The target is the phage head closure protein from Peptostreptococcus.

Target sequence: MKPNKKTSEELNSGLLEYGVKKTVRDEKKAVIGNRFVRLGFLKYKIKYFKHEDFTNYFGLETRVDLKIKVYKVKDLKMTQLIRIDNAYFDIVKMDDDLTGRFTYLYLQKRGGLDD

Starting nanobody, numbered sequentially along the chain: EVQLVESGGGLVQPGGSLRLSCAASGRLSSFRLVAWYRQAPGKGRELVAGILVGGVKNYADSVKGRFTISRDNAKNTLYLQMNSLRPEDTAVYYCAAAKSLGGDDDILSGLSIDYWGQGTLVTVSS

The predicted pose of the binder on its target:
Amino acid sequence: MKPNKKTSEELNSGLLEYGVKKTVRDEKKAVIGNRFVRLGFLKYKIKYFKHEDFTNYFGLETRVDLKIKVYKVKDLKMTQLIRIDNAYFDIVKMDDDLTGRFTYLYLQKRGGLDD
Amino acid sequence: EVQLVESGGGLVQPGGSLRLSCAASGRLSSFRLVAWYRQAPGKGRELVAGILVGGVKNYADSVKGRFTISRDNAKNTLYLQMNSLRPEDTAVYYCAAAKSLGGDDDILSGLSIDYWGQGTLVTVSS
Repeated sequence: MKPNKKTSEELNSGLLEYGVKKTVRDEKKAVIGNRFVRLGFLKYKIKYFKHEDFTNYFGLETRVDLKIKVYKVKDLKMTQLIRIDNAYFDIVKMDDDLTGRFTYLYLQKRGGLDD
Repeated sequence: EVQLVESGGGLVQPGGSLRLSCAASGRLSSFRLVAWYRQAPGKGRELVAGILVGGVKNYADSVKGRFTISRDNAKNTLYLQMNSLRPEDTAVYYCAAAKSLGGDDDILSGLSIDYWGQGTLVTVSS
């Protein structure tokens, strides 16, 4: 039996894409860039966190730009990228919530795919 | 050190539209949050819409689909396009900027905001 649709409406900040970076090469196999290959979509809710939580949780050198809540899915991995509105983010931490139904993602903005 | 000046408030009929502007004396792109808050008579200040790092936008549930936040970094100006206005949108609207984020309650109520504008009154009435 599927859960009540109210849980999907609770994650109402937007729709993100998660995926991987793939190398683009010319006809001579030289790297000319990278592209984003989408593996899936997730609805998300923006969450906020205090500065001291950032420092205590990640250490002084780790920058976290966004915290979001998503449904837990098995194929989402720390090594993948998040795309929101044409901006790309690295996942710096994934924490399941107490119920095991949701995952918090802590994100750091990228300059692009060629980093 | 940063001044924020709102304009564009006024009286409008229900269903009408209004665009608020906020001119900043410093770089809006250097803040982790730039946002519009509002305070209705007899109520606390609440977040209406914000732009986070990467251009990620967030909206209060009550305005989602009707209001659009945007930023022009070249002009250092934050905008709020308000469509399909309702009487419950009547409030003083404030431009806000934060160097760092607080937790959910702090951000929603504006407690972690570093700079505030003076406010601009929006009245939605027949």

All structures and binding effects here are computed, and none has been measured experimentally.

The first mutant carries G102->R in the binder's CDR3, where the glycine forms a backbone-to-backbone hydrogen bond with target F49. For the binder in complex with the target, this is predicted to be a strongly affinity-reducing change. No reliable bound arrangement emerges, so one can only suspect that a long, positive side chain fits poorly here. The starting design remains the incumbent, the best design so far.

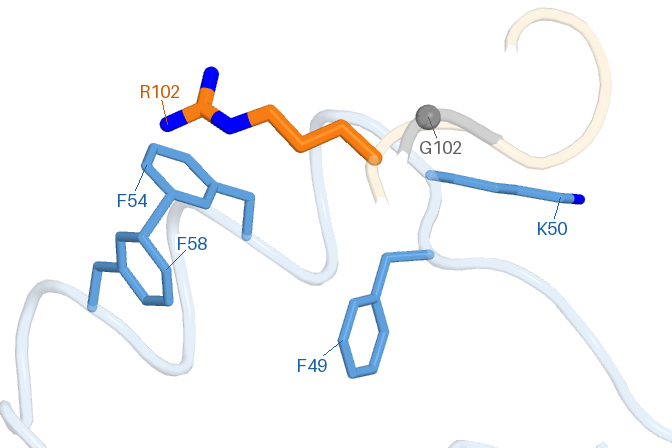
Binder mutation G102->R beside target F49, K50, F54 and F58, with the old side chain gray, the new one orange and target residues blue. The close-ups each come from a single predicted structure, whose polar contacts are dashed; the text follows the consensus of the predictions, so the two can differ.

In CDR2, N58->D replaces an asparagine that hydrogen-bonds to target S13 and Y48 and rests against I46. Swap in the aspartate and the nanobody ends up a stronger predicted binder. D58 keeps the contacts with target I46 and Y48 but gives up S13. A charged carboxylate may accept the tyrosine's hydrogen bond better than a neutral amide does. This mutant becomes the incumbent.

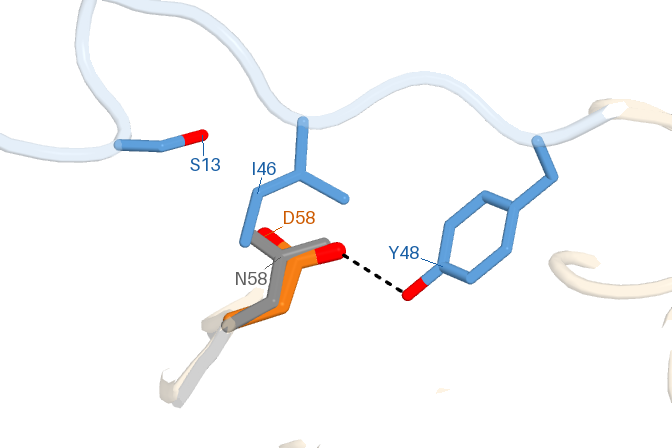
Binder mutation N58->D with target S13, I46 and Y48.

R32->K + D58->N + G102->Y alters all three binder loops. R32 in CDR1 forms a salt bridge with target D65 and bonds to the backbone of V64, while D58 contacts target I46 and Y48, and G102 bonds to target F49. The mutant is predicted to bind far less strongly than the incumbent. Its placement is too uncertain to assign contacts, and although it undoes the favorable aspartate, the loss cannot be divided among the mutations.

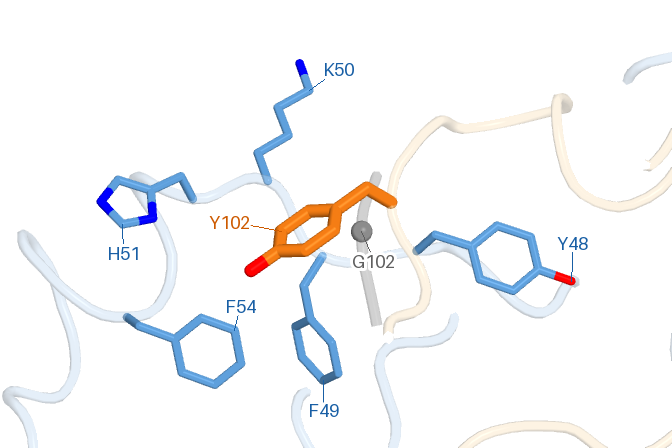
Binder mutation G102->Y near target Y48, F49, K50, H51 and F54.

D104->P removes a CDR3 aspartate that lies against target K47, forms a salt bridge with it and hydrogen-bonds to the backbone of Y48. If the binder acquires this proline, the complex is expected to be less stable. P104 makes no lasting contact with the target. Proline has neither a charge nor a backbone NH and restricts the loop's shape, any of which could contribute.

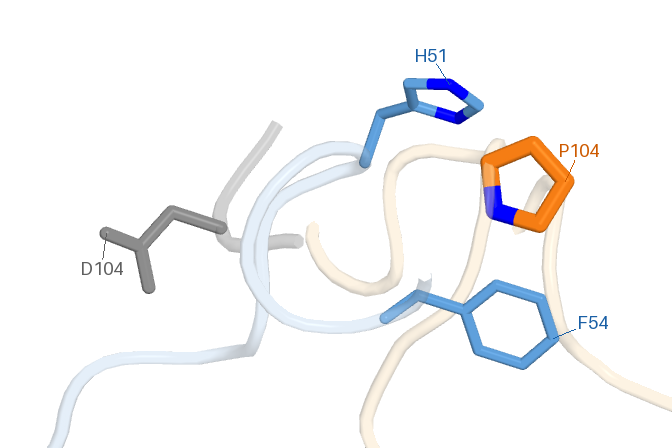
Binder mutation D104->P near target H51 and F54, with the old binder superimposed on the new pose.

The next mutant is V53->W + G54->N + G103->K. In CDR2, V53 sits against target D65 and K109, and G54 grazes target A87, F89 and K109; in CDR3, G103 brushes target Y48, F49 and K50. Versus the incumbent, the combination is predicted to bind far worse. No dependable complex is obtained. All three residues grow, so crowding is plausible, but no single mutation can be blamed.

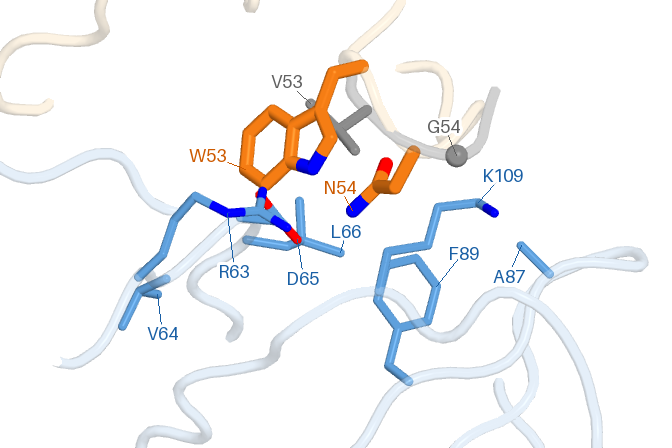
Binder mutations V53->W + G54->N, overlaid on the earlier design's pose, with target R63, V64, D65, L66, A87, F89 and K109.

S112->G changes a CDR3 serine that has no persistent contact with the target. In the modeled complex, this is an affinity-enhancing change. The glycine makes no steady contact either, but binder R32 gains a hydrogen bond to the backbone of target D65. The benefit is presumably indirect, perhaps because glycine lets the loop settle differently. The mutation joins N58->D in the incumbent.

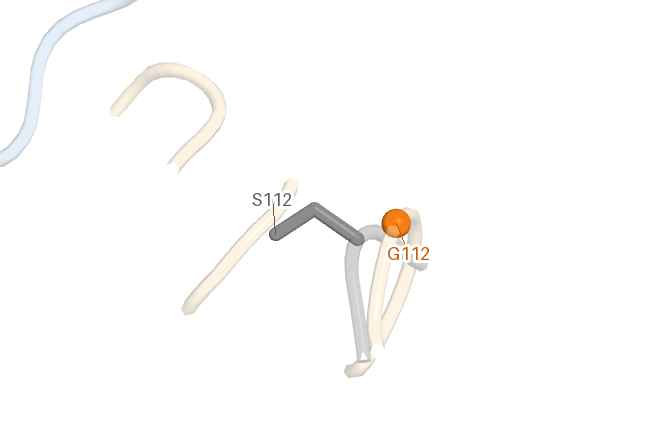
Binder mutation S112->G, with no target residue near enough to draw.

R32->K + G55->D + K57->T spans CDR1 and CDR2. R32 holds its salt bridge to target D65 and bonds to the backbones of V64 and D65, whereas binder G55 has no steady partner and K57 only grazes target I46. With these swapped in, the nanobody ends up binding more tightly in the prediction, and all three are carried forward.

K32 now just brushes target V64, D55 has no steady partner, and T57 lightly touches target S13 and I46. In the binder's framework, L47 gains packing against target Y48, and D61 gains a salt bridge with target K45. A small shift in seating or the lower positive charge may outweigh the lost arginine bonds, but the individual contributions are unknown.

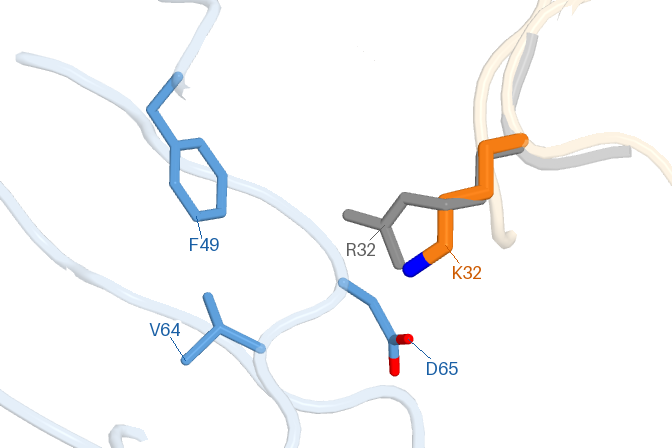
Binder mutation R32->K with target F49, V64 and D65.

D104->Y replaces the aspartate that pairs with target K47 and, in this incumbent, also packs against Y48 and bonds to it backbone to backbone. When binding to the target is computed, the mutant binds much less strongly than the incumbent. The tyrosine merely skims target K50. Binder L108 reaches target Y48, but G102 loses its bond to target F49 and L52 leaves target I46. Together with the proline result, this suggests that the small, acidic side chain anchors CDR3.

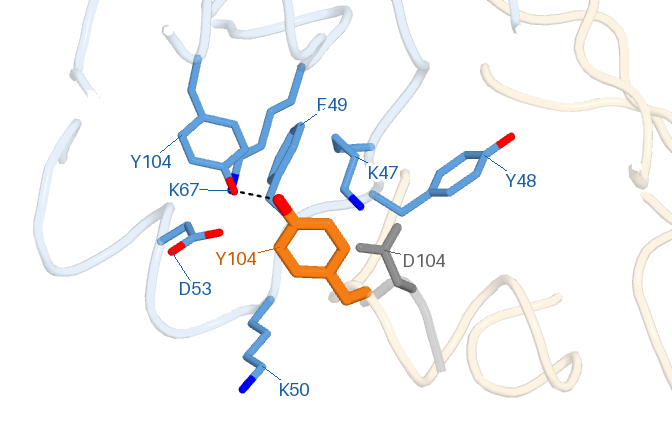
Binder mutation D104->Y among target K47, Y48, F49, K50, D53, K67 and the target's own Y104.

G102->Y now appears alone, at the glycine whose backbone bonds to target F49. Assuming the binder acquires it, the complex is predicted to be far less stable. The ring packs against target F49 and F54 and bonds to the backbone of V64, while binder L101 and L108 gain contacts with target F49 and Y48, respectively. However, the original F49 bond disappears, and binder D104 loses target K47 and its backbone pairing with Y48. Accommodating the ring seems to dislodge a more valuable anchor.

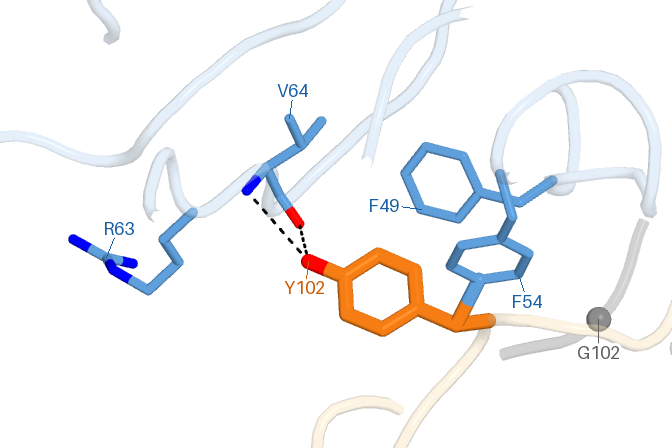
Binder mutation G102->Y with target F49, F54, R63 and V64, the old binder laid over the new pose.

I107->M exchanges a CDR3 side chain that leans on target Y48. Versus the incumbent, the mutant is predicted to bind about equally well. Methionine meets the same tyrosine, and binder L101 joins it there. Either hydrophobic residue apparently serves, and the incumbent keeps I107.

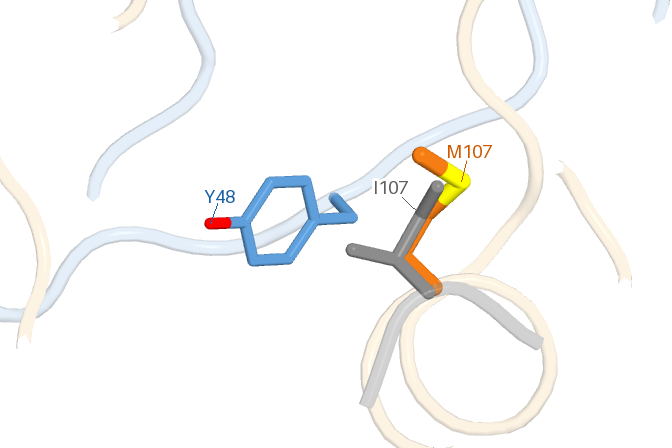
Binder mutation I107->M beside target Y48.

G103->E adds a side chain where CDR3 lightly touches target Y48, F49 and K50. For the bound nanobody, this is computed to be an affinity-reducing change. Glutamate packs against target K50 but also approaches the negatively charged D53. Target Y48 loses its packing with binder L47 and its backbone pairing with binder D104. Charge repulsion and the loss of glycine's freedom are both plausible causes.

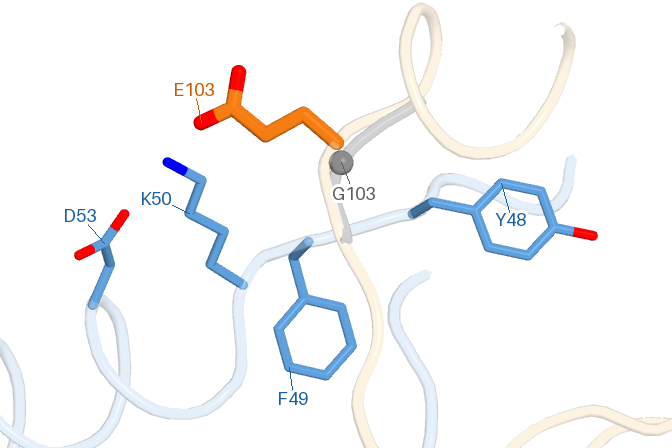
Binder mutation G103->E with target Y48, F49, K50 and D53.

L52->V shortens a CDR2 residue nestled against target I46, Y48 and L66. Put valine here and the nanobody ends up a much weaker predicted binder. V52 still touches target Y48 and L66 but no longer reaches I46. Binder D55 gains a salt bridge to target K109, while binder V53 loses that lysine, and target Y48 again loses the L47 packing and D104 backbone pairing from the binder. Leucine's length appears necessary to fill this hydrophobic patch.

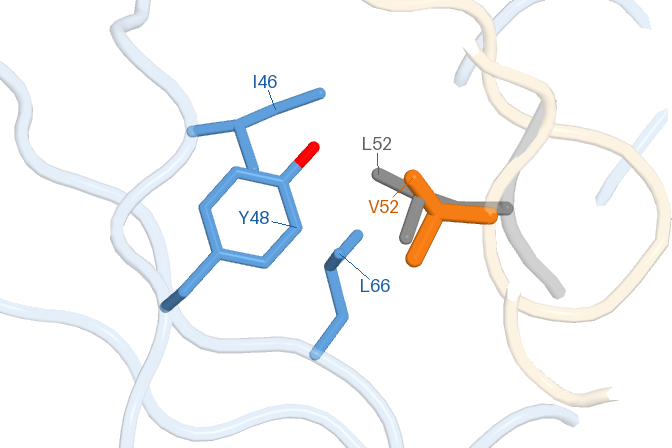
Binder mutation L52->V against target I46, Y48 and L66.

D58->M replaces the aspartate that rests on target I46 and hydrogen-bonds to Y48. Assessed for binding to the target, this mutant is predicted to hold far less strongly than the incumbent. It has no trustworthy docked position from which to read contacts. Since aspartate outperforms both asparagine and methionine, the site probably favors a short, charged hydrogen-bond acceptor.

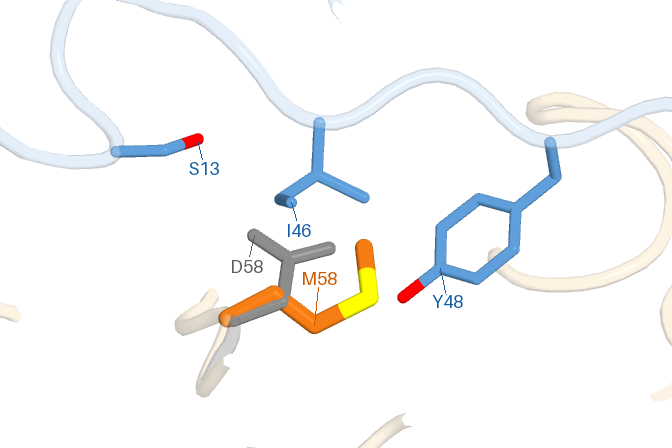
Binder mutation D58->M, placed on the earlier design's pose, with target S13, I46 and Y48.

G102->Q again changes the glycine paired with the backbone of target F49. Should the binder acquire glutamine, the complex is expected to be about as stable as before. Q102 preserves that bond. Binder L101 gains packing with target Y48 and F49, perhaps offsetting the loss of binder L47's packing and D104's backbone pairing at Y48. Glycine is therefore not essential: a flexible, neutral side chain seems to fit where arginine and tyrosine do not. The incumbent is unchanged.

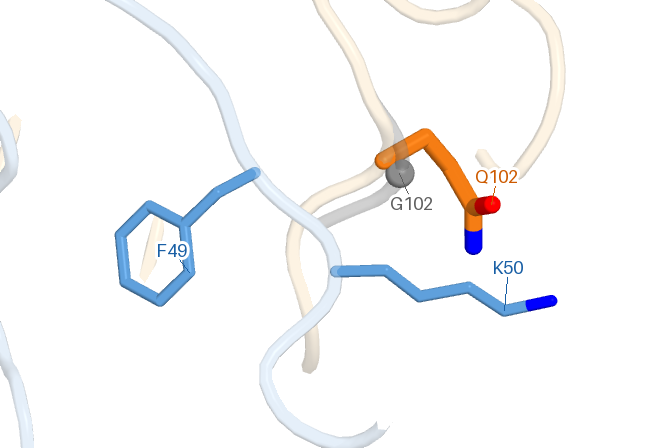
Binder mutation G102->Q beside target F49 and K50.

V56->M lengthens a CDR2 residue seated against target L66, I84 and F89. Compared with the incumbent, the mutant binds far worse in the model. Methionine keeps those partners and adds target Y44 and I46, but binder L52 loses target L66 and binder L47 loses target Y48. The longer side chain probably wins its contacts by displacing its neighbors.

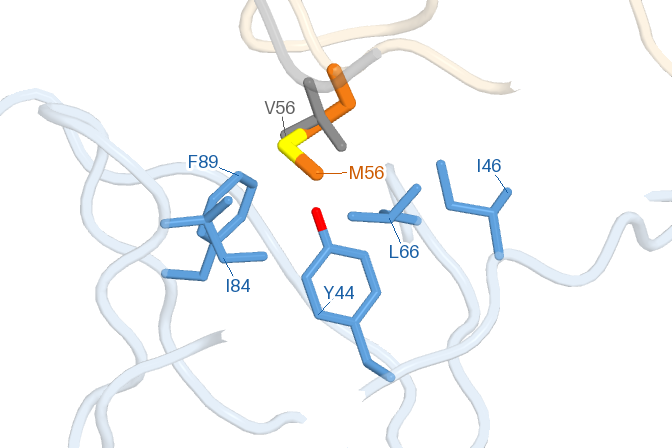
Binder mutation V56->M among target Y44, I46, L66, I84 and F89.

G103->Y places a ring at the glycine that skims target Y48, F49 and K50. For the complex, this is predicted to be an affinity-reducing change. Tyrosine packs against target F49 and K50 and hydrogen-bonds to D53, yet binder D104 loses its packing and backbone pairing with target Y48. Both glutamate and tyrosine fare worse here, so disturbance of the loop is a likelier shared cause than charge.

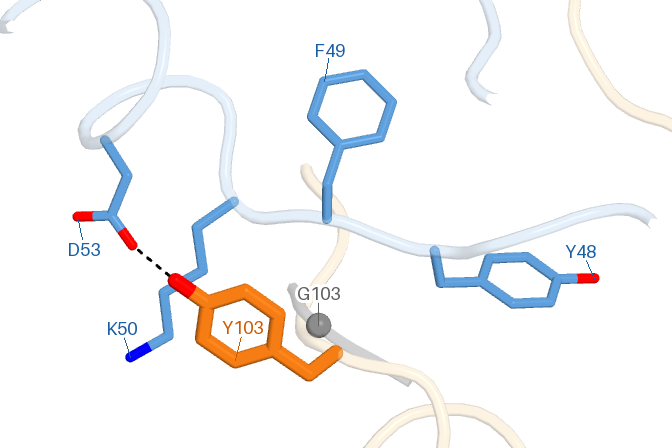
Binder mutation G103->Y with target Y48, F49, K50 and D53.

The best design overall carries R32->K + G55->D + K57->T + N58->D + S112->G. It is predicted to bind far better than the starting nanobody, and its interface is modeled with confidence.

Final sequence: EVQLVESGGGLVQPGGSLRLSCAASGRLSSFKLVAWYRQAPGKGRELVAGILVGDVTDYADSVKGRFTISRDNAKNTLYLQMNSLRPEDTAVYYCAAAKSLGGDDDILSGLGIDYWGQGTLVTVSS

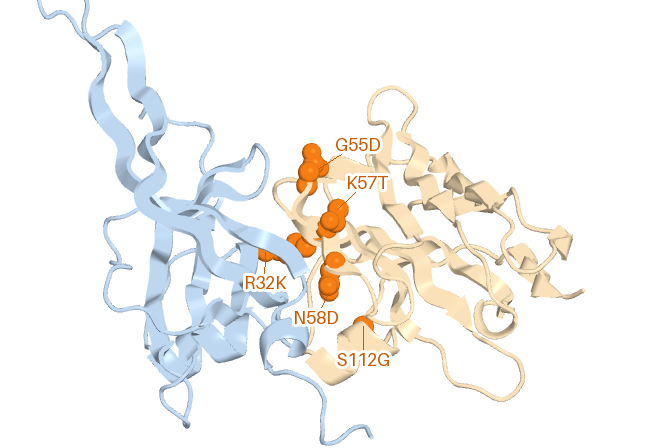
The final complex, with the target pale blue, the binder pale orange and side chains that differ from the start shown as orange spheres.

The predictions favor a binder with closely fitted hydrophobic residues in CDR2: leucine at 52 against target I46, Y48 and L66, and compact valine at 56 against target L66, I84 and F89. They also favor aspartate at 58 to hydrogen-bond with target Y48, and isoleucine or methionine at 107 to cover that ring. Framework residues L47, D61 and K64 add contacts with the target, though none is tested by mutation.

In CDR3, the predictions favor aspartate at 104 for target K47, glycine at 103, glycine or glutamine at 102 to keep the backbone bond with target F49, and glycine at 112, away from the contact surface. They disfavor shortening binder residue 52, lengthening 56, replacing the aspartate at 58 or 104, and placing arginine or tyrosine at 102. A larger side chain is best avoided wherever its new contacts come at the expense of these anchors.